Interviewer: The target is an NAD-dependent epimerase/dehydratase domain-containing protein from Pentapetalae: MLPVLFPPLQYQTLRQALPKDQMMDENCWSDKEYCRATKNWYCLSKTEAESEAWEYAKTSGLDVVTICPSLILGPILHSAVNASSKVLIKLLKEGYESLENKLRHLVDVRDVAEALLLVYEKPEAEGRYICTAYAIRTKDLEEKLRNLYPNYSYPKSFTEEEAGIKLSSEKLQRLGWSYRPLEETLVDSVESYQKTGILD

The starting binder is a nanobody, numbered sequentially along its chain: QVQLVESGGGLVQSGDSLRLSCTASGRLSDFVDVGWYRQAPGKRRELVADIDELGEIDYADSVKGRFTISRDNTKDTVYLQMNSLKPEDTAVYYCNAMGRENGKDYWGKGTQVTVSS

The predicted pose of the binder on its target:
């Protein structure tokens, strides 16, 4: 069995395919035509690559399992920033006048690593697995960070958003996966940013 | 050293459209986040729109539905299509890119957009 970790899901490319109040699960895929129309080549190539992996598994008989994480947070080892860590860095560093109150789907890198081990070890593991732990509005995330680290430059206000797309990891959790508390992930993330010099 | 060069600004009438372009001297795909900020006289610089390396887009509430950001990594260029322009959109528009090293920001020199009523 070959576990394959894919880059974080792009929720904006999913929303066009489903009713707005429906929970998205492993049957949901990015819309390739929407990716082409918006010239989102990253999302298109990622979606095509996973489709090709599944096609190869069918024709070869190879036992493949895919892990599809949400935005991955947790401690970093060096000062390199990515799209996932930017979620926290934008809240802590920039002092924005206003930000959108987006619904964020997040997971700790260490819990993603445990998910990879779990699907490797469990013979009943099959198909795609959404790997997400927390669903939190940006305003609530900022409040948690402000309570822990009151001296950073937080946004002054948040604009309201309609209901966000909900994302389920129930399939993975039924396999035995669990995740650590959000505050542990936040503390360990921010401390690593301080140690690497991204933050003061 | 990365340089960001904006183009497409100008003077237009209320209701008109403009398209801004920002070309990077290096690979645009090497940046975590690229986008547009604007600053009107006497006001703070504010986010207009950005697009990250995974294709996630953010818009300021005041421009949603009227402005569209896009990127073309083969041309190392980010675009801002501005439709239904209003006098309150008058500002200097700055291209911004966030680098991976310490989240360092790179800024263009800006391009003036003036919308008359």
């Amino acid at each position: 069995m070959l576990p394959v970790l894919f880059p974080p899901l792009q929720y904006q490319t999913l929303r066009q395919a489903l009713p707005k109040d429906q929970m998205m699960d492993e049957n949901c895929w990015s819309d390739k035509e929407y990716c082409r129309a918006t010239k989102n080549w990253y999302c298109l190539s990622k979606t095509e690559a996973e489709s090709e992996a599944w096609e190869y598994a069918k024709t070869s008989g190879l036992d493949v399992v895919t892990i599809c994480p949400s935005l991955i947070l947790g401690p970093i080892l060096h000062s390199a920033v990515n799209a996932s860590s930017k979620v926290l860095i934008k809240l802590l560093k920039e002092g924005y006048e206003s930000l959108e109150n987006k619904l964020r789907h997040l997971v700790d890198v260490r819990d993603v690593a445990e998910a990879l081990l779990l699907v490797y070890e469990k013979p009943e593991a099959e198909g795609r697995y959404i790997c997400t732990a927390y669903a939190i509005r940006t305003k609530d995330l900022e409040e948690k960070l402000r309570n822990l680290y009151p001296n950073y430059s937080y946004p002054k206000s948040f604009t309201e958003e309609e209901a966000g797309i909900k994302l389920s990891s129930e399939k993975l959790q039924r396999l035995g996966w669990s995740y650590r508390p959000l505050e542990e992930t936040l503390v360990d993330s921010v401390e690593s940013y301080q140690k690497t010099g991204i933050l003061d | 050293q990365v340089q960001l060069v904006e183009s497409g600004g100008g003077l237009v009438q209320s209701g008109d459209s403009l398209r801004l372009s920002c070309t990077a001297s290096g690979r645009l795909s090497d940046f975590v986040d690229v986008g547009w900020y604007r600053q009107a006289p006497g006001k703070r610089r504010e986010l207009v729109a950005d697009i990250d390396e995974l294709g996630e887009i953010d818009y300021a509430d005041s421009v949603k539905g009227r402005f569209t950001i896009s990127r073309d990594n083969t041309k190392d260029t980010v675009y801002l299509q501005m439709n239904s322009l209003k006098p309150e959109d008058t500002a200097v528009y700055y291209c911004n890119a966030m680098g991976r090293e310490n989240g360092k920001d790179y800024w263009g020199k800006g391009t003036q957009v003036t919308v008359s009523s």

All structures and binding changes here are computed, not measured.

Tell me whether making L54D, R100N, G103S and D105E together affects binding.

Designer: It seems to: predicted binding weakens sharply. In the parent, binder Leu54 rests against target Pro8, Gln10, Tyr42 and Ala83, and binder Arg100 hydrogen-bonds to the backbone of target Val81. Aspartate may suit that largely nonpolar patch poorly, but the variant has no reliable modelled placement, and no substitution can be singled out.

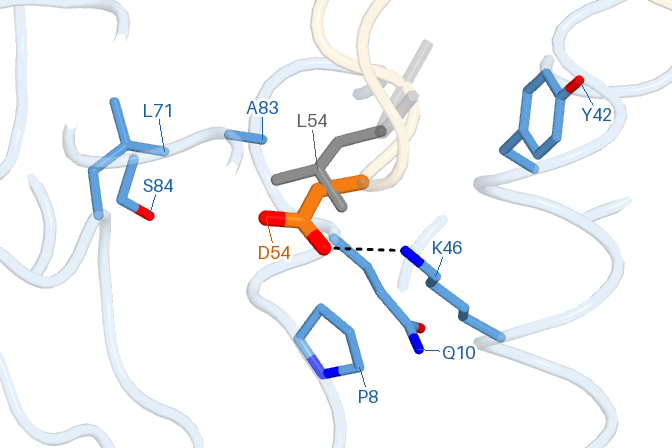
L54D near target Pro8, Gln10, Tyr42 and Ala83, with the old side chain gray, the new one orange and target residues blue. The close-ups each come from a single predicted structure, whose polar contacts are dashed; the discussion ignores those that don't recur across predictions.

Interviewer: What's the binding outcome of L54D, R100N, E101Y and G103F?

Designer: A large predicted reduction, again without a dependable complex. This variant also replaces binder Glu101, which hydrogen-bonds to target Ser79, and puts a bulky ring where glycine only grazes target Val81 and Lys93. Both variants share L54D and R100N, which makes them suspects.

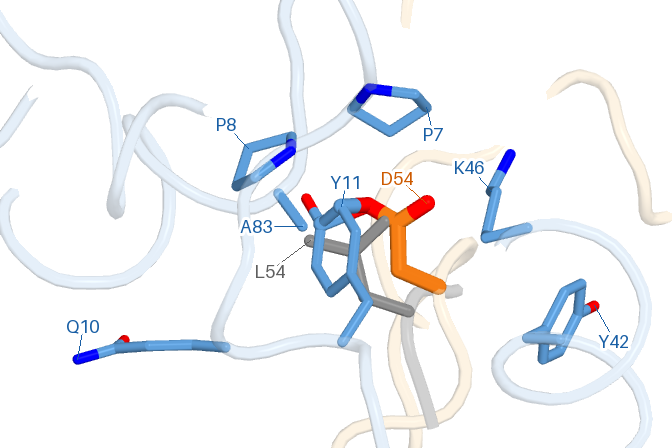
L54D beside target Pro8, Gln10, Tyr11, Tyr42 and Ala83.

Interviewer: Does the E53P variant lose affinity for the target?

Designer: Yes, much of its predicted affinity is lost. Binder Glu53, in CDR2, lies against target Ala83 and hydrogen-bonds to its backbone. Proline removes the polar side chain and constrains the loop, either of which could explain why no convincing placement emerges.

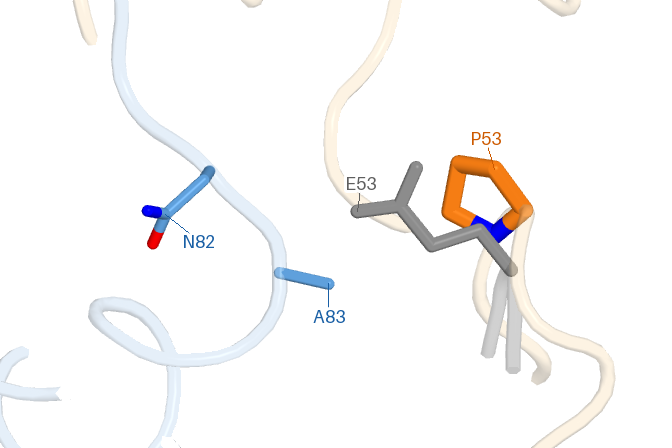
E53P next to target Asn82 and Ala83.

Interviewer: Do E53D, L54F, I57T and G103A make a better or a worse binder?

Designer: A far worse one, by prediction. The binder's shorter Asp53 loses the hydrogen bond to target Ala83 and hardly reaches it. Yet binder Phe54 adds contacts with target Leu71 and Asn40, binder Ala103 meets target Ile89, and binder Thr57 keeps the backbone bond to target Lys102. The loss at 53 may outweigh the added packing, though it isn't isolated.

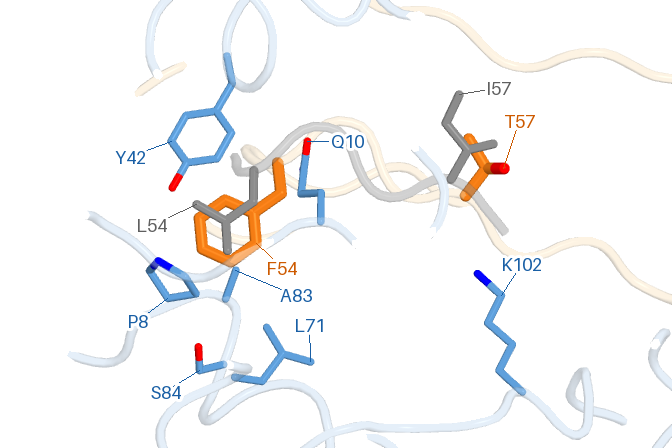
L54F and I57T with target Gln10, Tyr42, Leu71, Ala83 and Lys102.

Interviewer: Tell me whether E53D with E101Y affects binding.

Designer: It seems to: modelled binding weakens. Binder Asp53 again falls short of target Ala83, while binder Tyr101 trades the hydrogen bond to target Ser79 for packing on Ala80. Backbone bonds to target Gln10 and Ser79 also go, as does binder Arg44's salt bridge to target Glu97. Either substitution could be responsible.

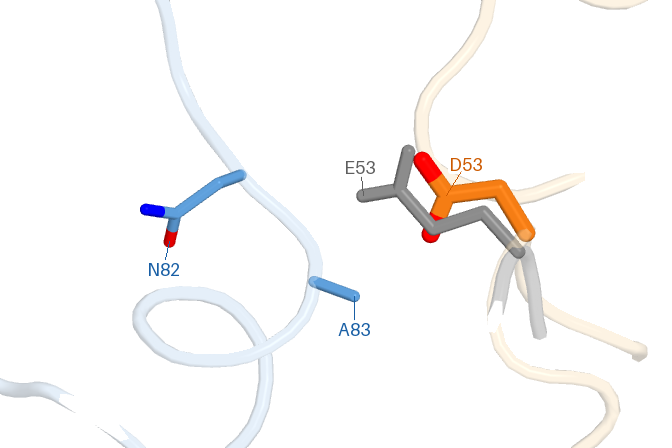
E53D beside target Asn82 and Ala83.

Interviewer: What's the binding outcome of D58S?

Designer: A predicted improvement, so this becomes the parent. Binder Asp58 forms salt bridges with target Lys90 and Lys102 but sits near the negative Glu100. Neutral serine hydrogen-bonds to both Glu100 and Lys102, and binder Met98 gains packing against target Lys90. In this background, exchanging repulsion for a hydrogen bond apparently repays the lost salt bridges.

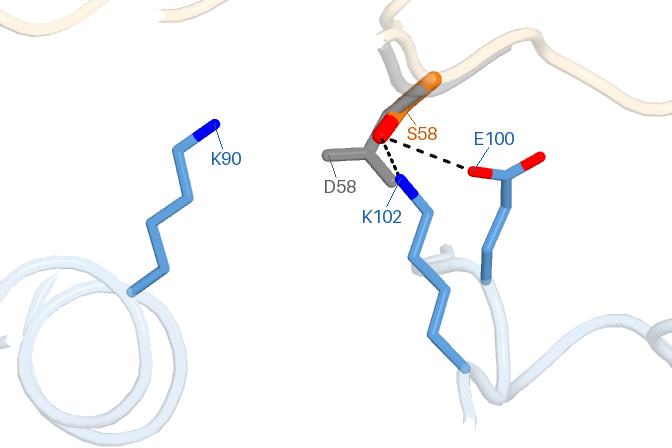
D58S among target Lys90, Glu100 and Lys102.

Interviewer: Does the variant with L54E and S58D lose affinity?

Designer: Yes, predicted affinity is lost, and the parent keeps Ser58. Restoring aspartate undoes the previous substitution, leaving a salt bridge to target Lys102. Binder Glu54 brings a charge against target Tyr11, Tyr42 and Ala83 and loses the backbone bond to Gln10. Both changes may contribute.

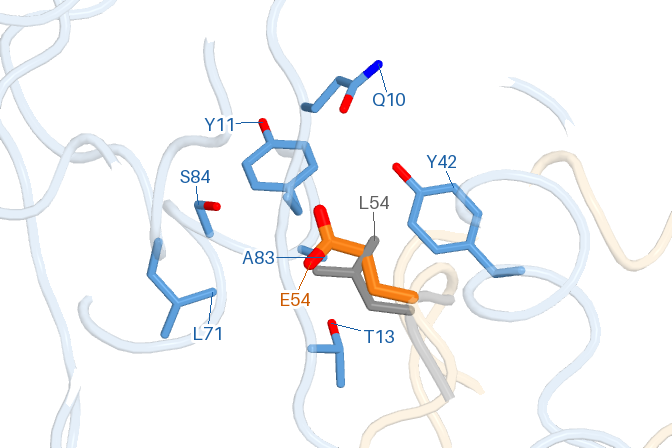
L54E near target Gln10, Tyr11, Tyr42 and Ala83.

Interviewer: Do G55Y and Y59K turn this into a better or a worse binder?

Designer: A better binder, as modelled, and both carry forward. Binder Gly55 only brushes the target, whereas tyrosine lies against target Asn40, Trp41 and Tyr42. Binder position 59 keeps its backbone bond to target Glu100 with either side chain. A ring meeting an aromatic patch is the likelier source of the gain, but Lys59 may help too.

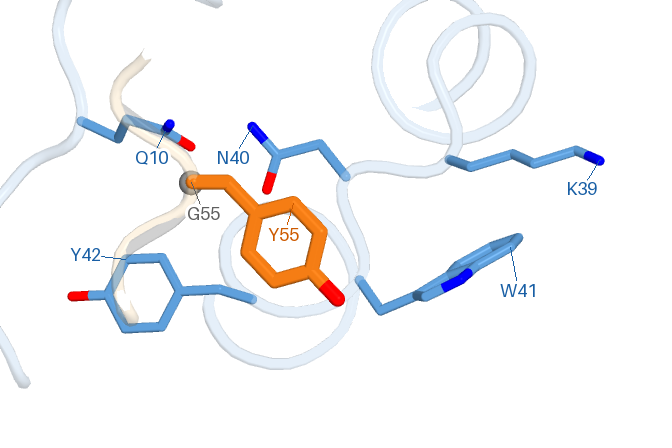
G55Y beside target Asn40, Trp41 and Tyr42.

Interviewer: Tell me whether combining L54I, E56D, I57E and S58D affects binding.

Designer: It seems to: predicted binding improves, making this the parent. Binder Ile54 still touches target Tyr42 and Ala83, binder Asp56 keeps the salt bridges to target Lys102 and Arg104, and binder Glu57 keeps the backbone bond to Lys102. Binder Asp58 pairs with target Lys90, despite Glu100 nearby. Elsewhere, binder Tyr37 engages target Tyr96, while target Lys86 gains packing from binder Asp52 and loses its salt bridge to binder Asp33. The credit can't be divided, but aspartate at 58 is evidently acceptable with these neighbours.

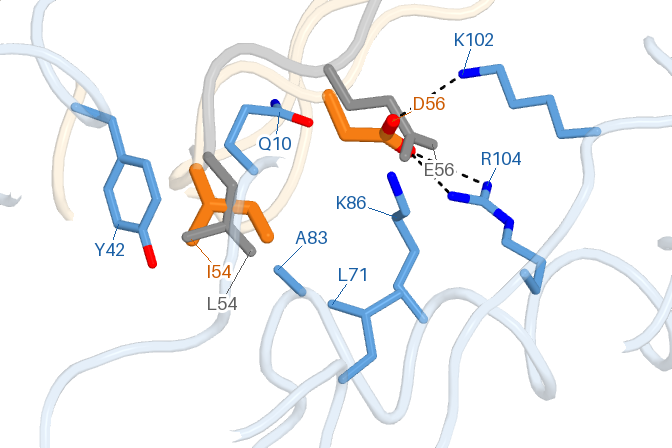
L54I and E56D with target Tyr42, Ala83, Lys102 and Arg104.

Interviewer: What's the binding outcome of Y55I?

Designer: A large computed reduction. Isoleucine still touches target Asn40 but no longer Trp41 or Tyr42, and the binder's CDR3 loses hydrogen bonds to target Ser79 and Lys93. This lone substitution suggests that being hydrophobic isn't enough here: the patch seems to need tyrosine's reach and flat face.

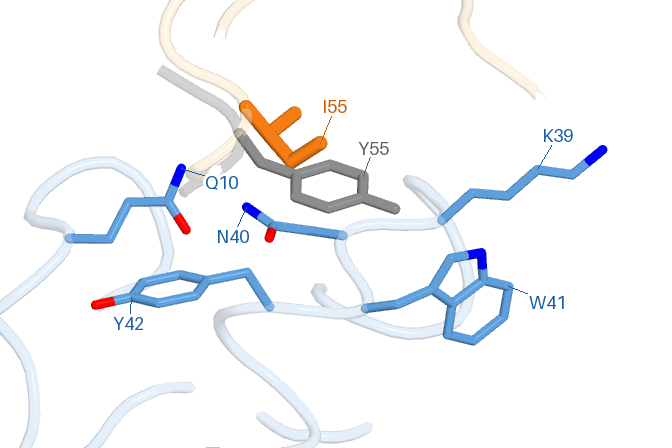
Y55I next to target Asn40, Trp41 and Tyr42.

Interviewer: Does the variant with D52P and E53G lose affinity?

Designer: Yes, predicted affinity falls steeply, and the binder's placement becomes uncertain. The parent's Asp52 forms a salt bridge with target Lys86, and its Glu53 holds target Ala83. Both side chains are removed, and a rigid proline beside a flexible glycine may also reshape CDR2.

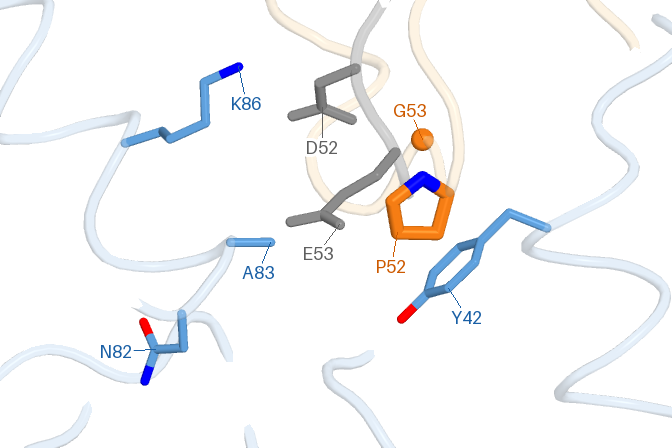
D52P and E53G near target Tyr42, Asn82, Ala83 and Lys86.

Interviewer: Is the binder better or worse with V32Q, E53S, I54T and E101Y?

Designer: Much worse, in the prediction. Binder Gln32 touches target Ala83 in place of Lys86, and binder Ser53 scarcely reaches Ala83. Binder Tyr101 again settles on target Ala80 as the bonds to Ser79 disappear. Binder Thr54 adds a hydrogen bond to target Gln10, which apparently can't offset the combined losses.

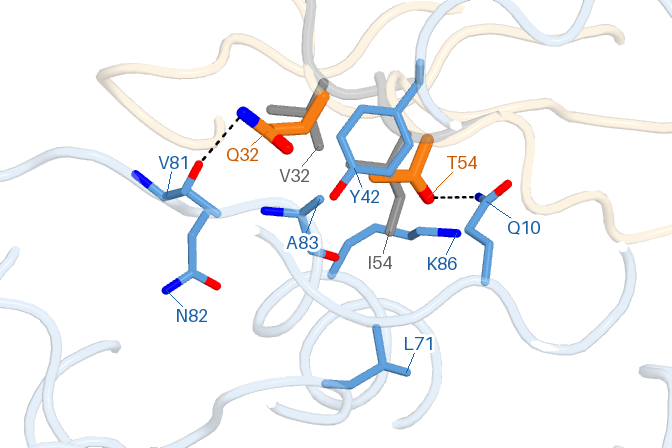
V32Q and I54T with target Gln10, Tyr42, Val81, Asn82, Ala83 and Lys86.

Interviewer: Tell me whether V32Q, D50Q, I54L and D56E affect binding.

Designer: They seem to: computed binding weakens greatly, with no trustworthy complex. Binder Leu54 and Glu56 both appear in earlier parents, so suspicion falls on the glutamines. D50Q removes a charge paired with target Lys90, and V32Q replaces a compact side chain nestled against target Val81, Asn82 and Lys86.

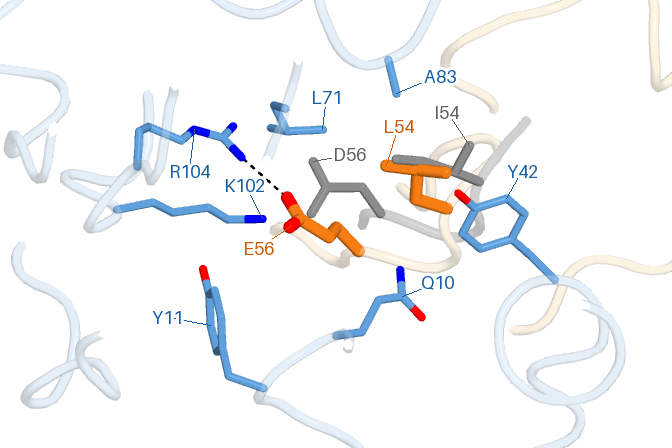
I54L and D56E near target Tyr42, Ala83, Lys102 and Arg104.

Interviewer: What's the binding outcome of D58N?

Designer: No meaningful predicted shift, so Asp58 stays in the parent. Asparagine gives up both the attraction to target Lys90 and the repulsion from Glu100, which may roughly cancel, and it makes none of serine's hydrogen bonds. Binder Tyr37 also switches from target Tyr96 to Glu94.

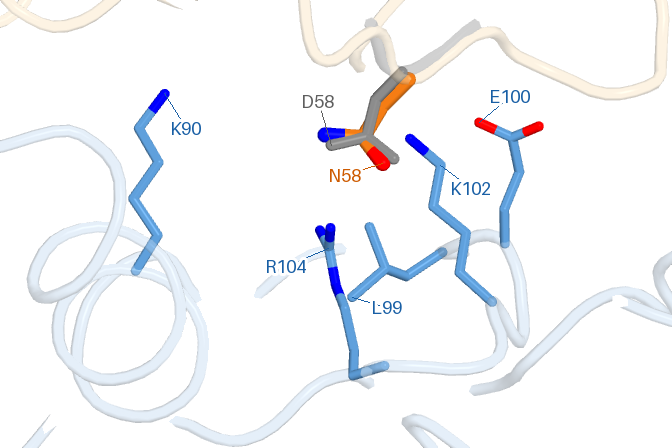
D58N among target Lys90, Leu99, Glu100 and Lys102.

Interviewer: Does the D105A variant lose affinity?

Designer: No, predicted affinity is preserved, and the parent is unchanged. Binder Asp105 sits near the like-charged target Glu94, while alanine makes no lasting contact. Any relief may be small, or offset by the loss of binder Lys64's salt bridge to target Glu161.

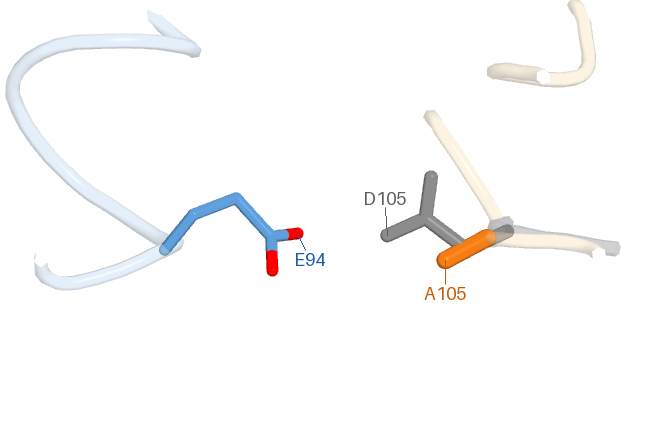
D105A beside target Glu94.

Interviewer: Does D52R make a better or a worse binder?

Designer: A far worse binder is predicted, with no settled placement. Binder Asp52 both touches target Lys86 and pairs with its charge. Arginine puts a long, positive side chain there, so repulsion and crowding are plausible causes.

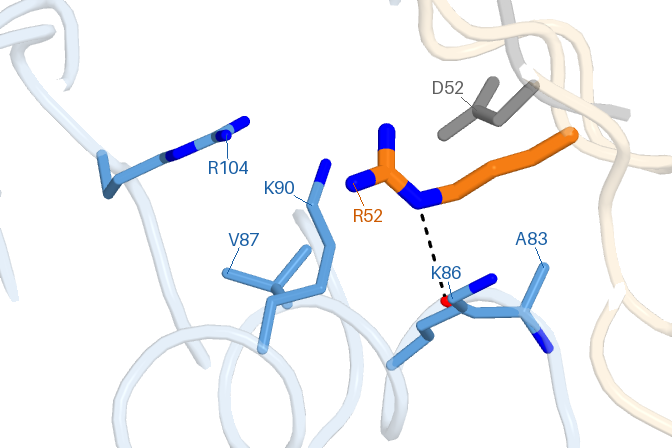
D52R near target Ala83, Lys86, Lys90 and Arg104.

Interviewer: Tell me whether D52E affects binding.

Designer: It seems to: predicted binding weakens drastically, although the charge is the same. Glutamate loses the salt bridge to target Lys86, the binder shifts, and its Glu53 lets go of target Ala83. The extra methylene apparently doesn't fit, so length seems to matter as well as charge.

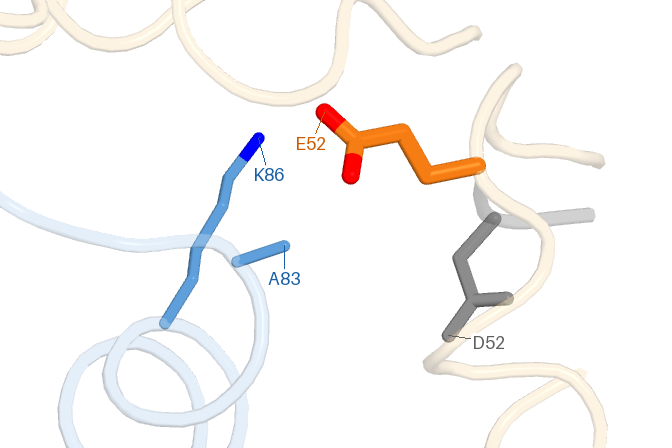
D52E next to target Ala83 and Lys86.

Interviewer: Which design is best overall?

Designer: The parent carrying L54I, G55Y, E56D, I57E and Y59K, with position 58 back at aspartate: QVQLVESGGGLVQSGDSLRLSCTASGRLSDFVDVGWYRQAPGKRRELVADIDEIYDEDKADSVKGRFTISRDNTKDTVYLQMNSLKPEDTAVYYCNAMGRENGKDYWGKGTQVTVSS

It is predicted to bind far better than the starting nanobody, and its interface is modelled with confidence.

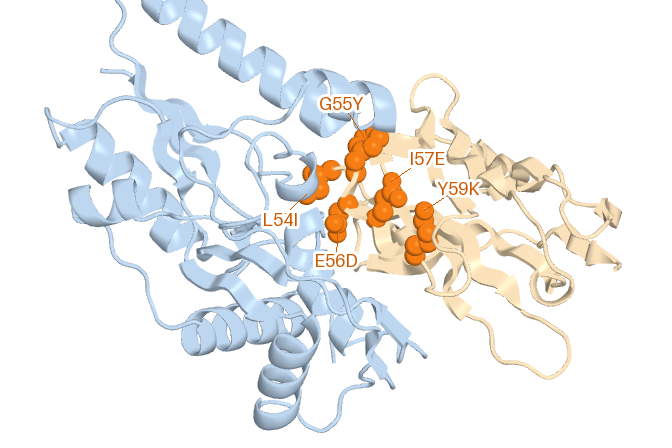
The final complex, with the target pale blue, the binder pale orange and side chains that differ from the start as orange spheres.

Interviewer: What does this target want from a binder?

Designer: The predictions favor an acidic CDR2 facing the target's basic residues: binder Asp50 against target Lys90, binder Asp52 against target Lys86, and aspartate or glutamate at binder position 56 against target Lys102 and Arg104. They also favor the binder's Glu53 reaching target Ala83, its Tyr55 covering target Asn40, Trp41 and Tyr42, and leucine or isoleucine between them at 54.

Binder position 58 is more forgiving, accepting serine, aspartate or asparagine depending on the background. Positions 57 and 59 bond through their backbones, and 105 tolerates alanine. The binder's Val32 and CDR3 residues 100 to 102 appear worth keeping, though the evidence comes only from combined substitutions and modelled contacts.

The predictions argue against lengthening binder Asp52 or reversing its charge, placing proline at 53, and exchanging the ring at 55 for isoleucine. Less directly, they discourage short side chains at 53 and acids at 54.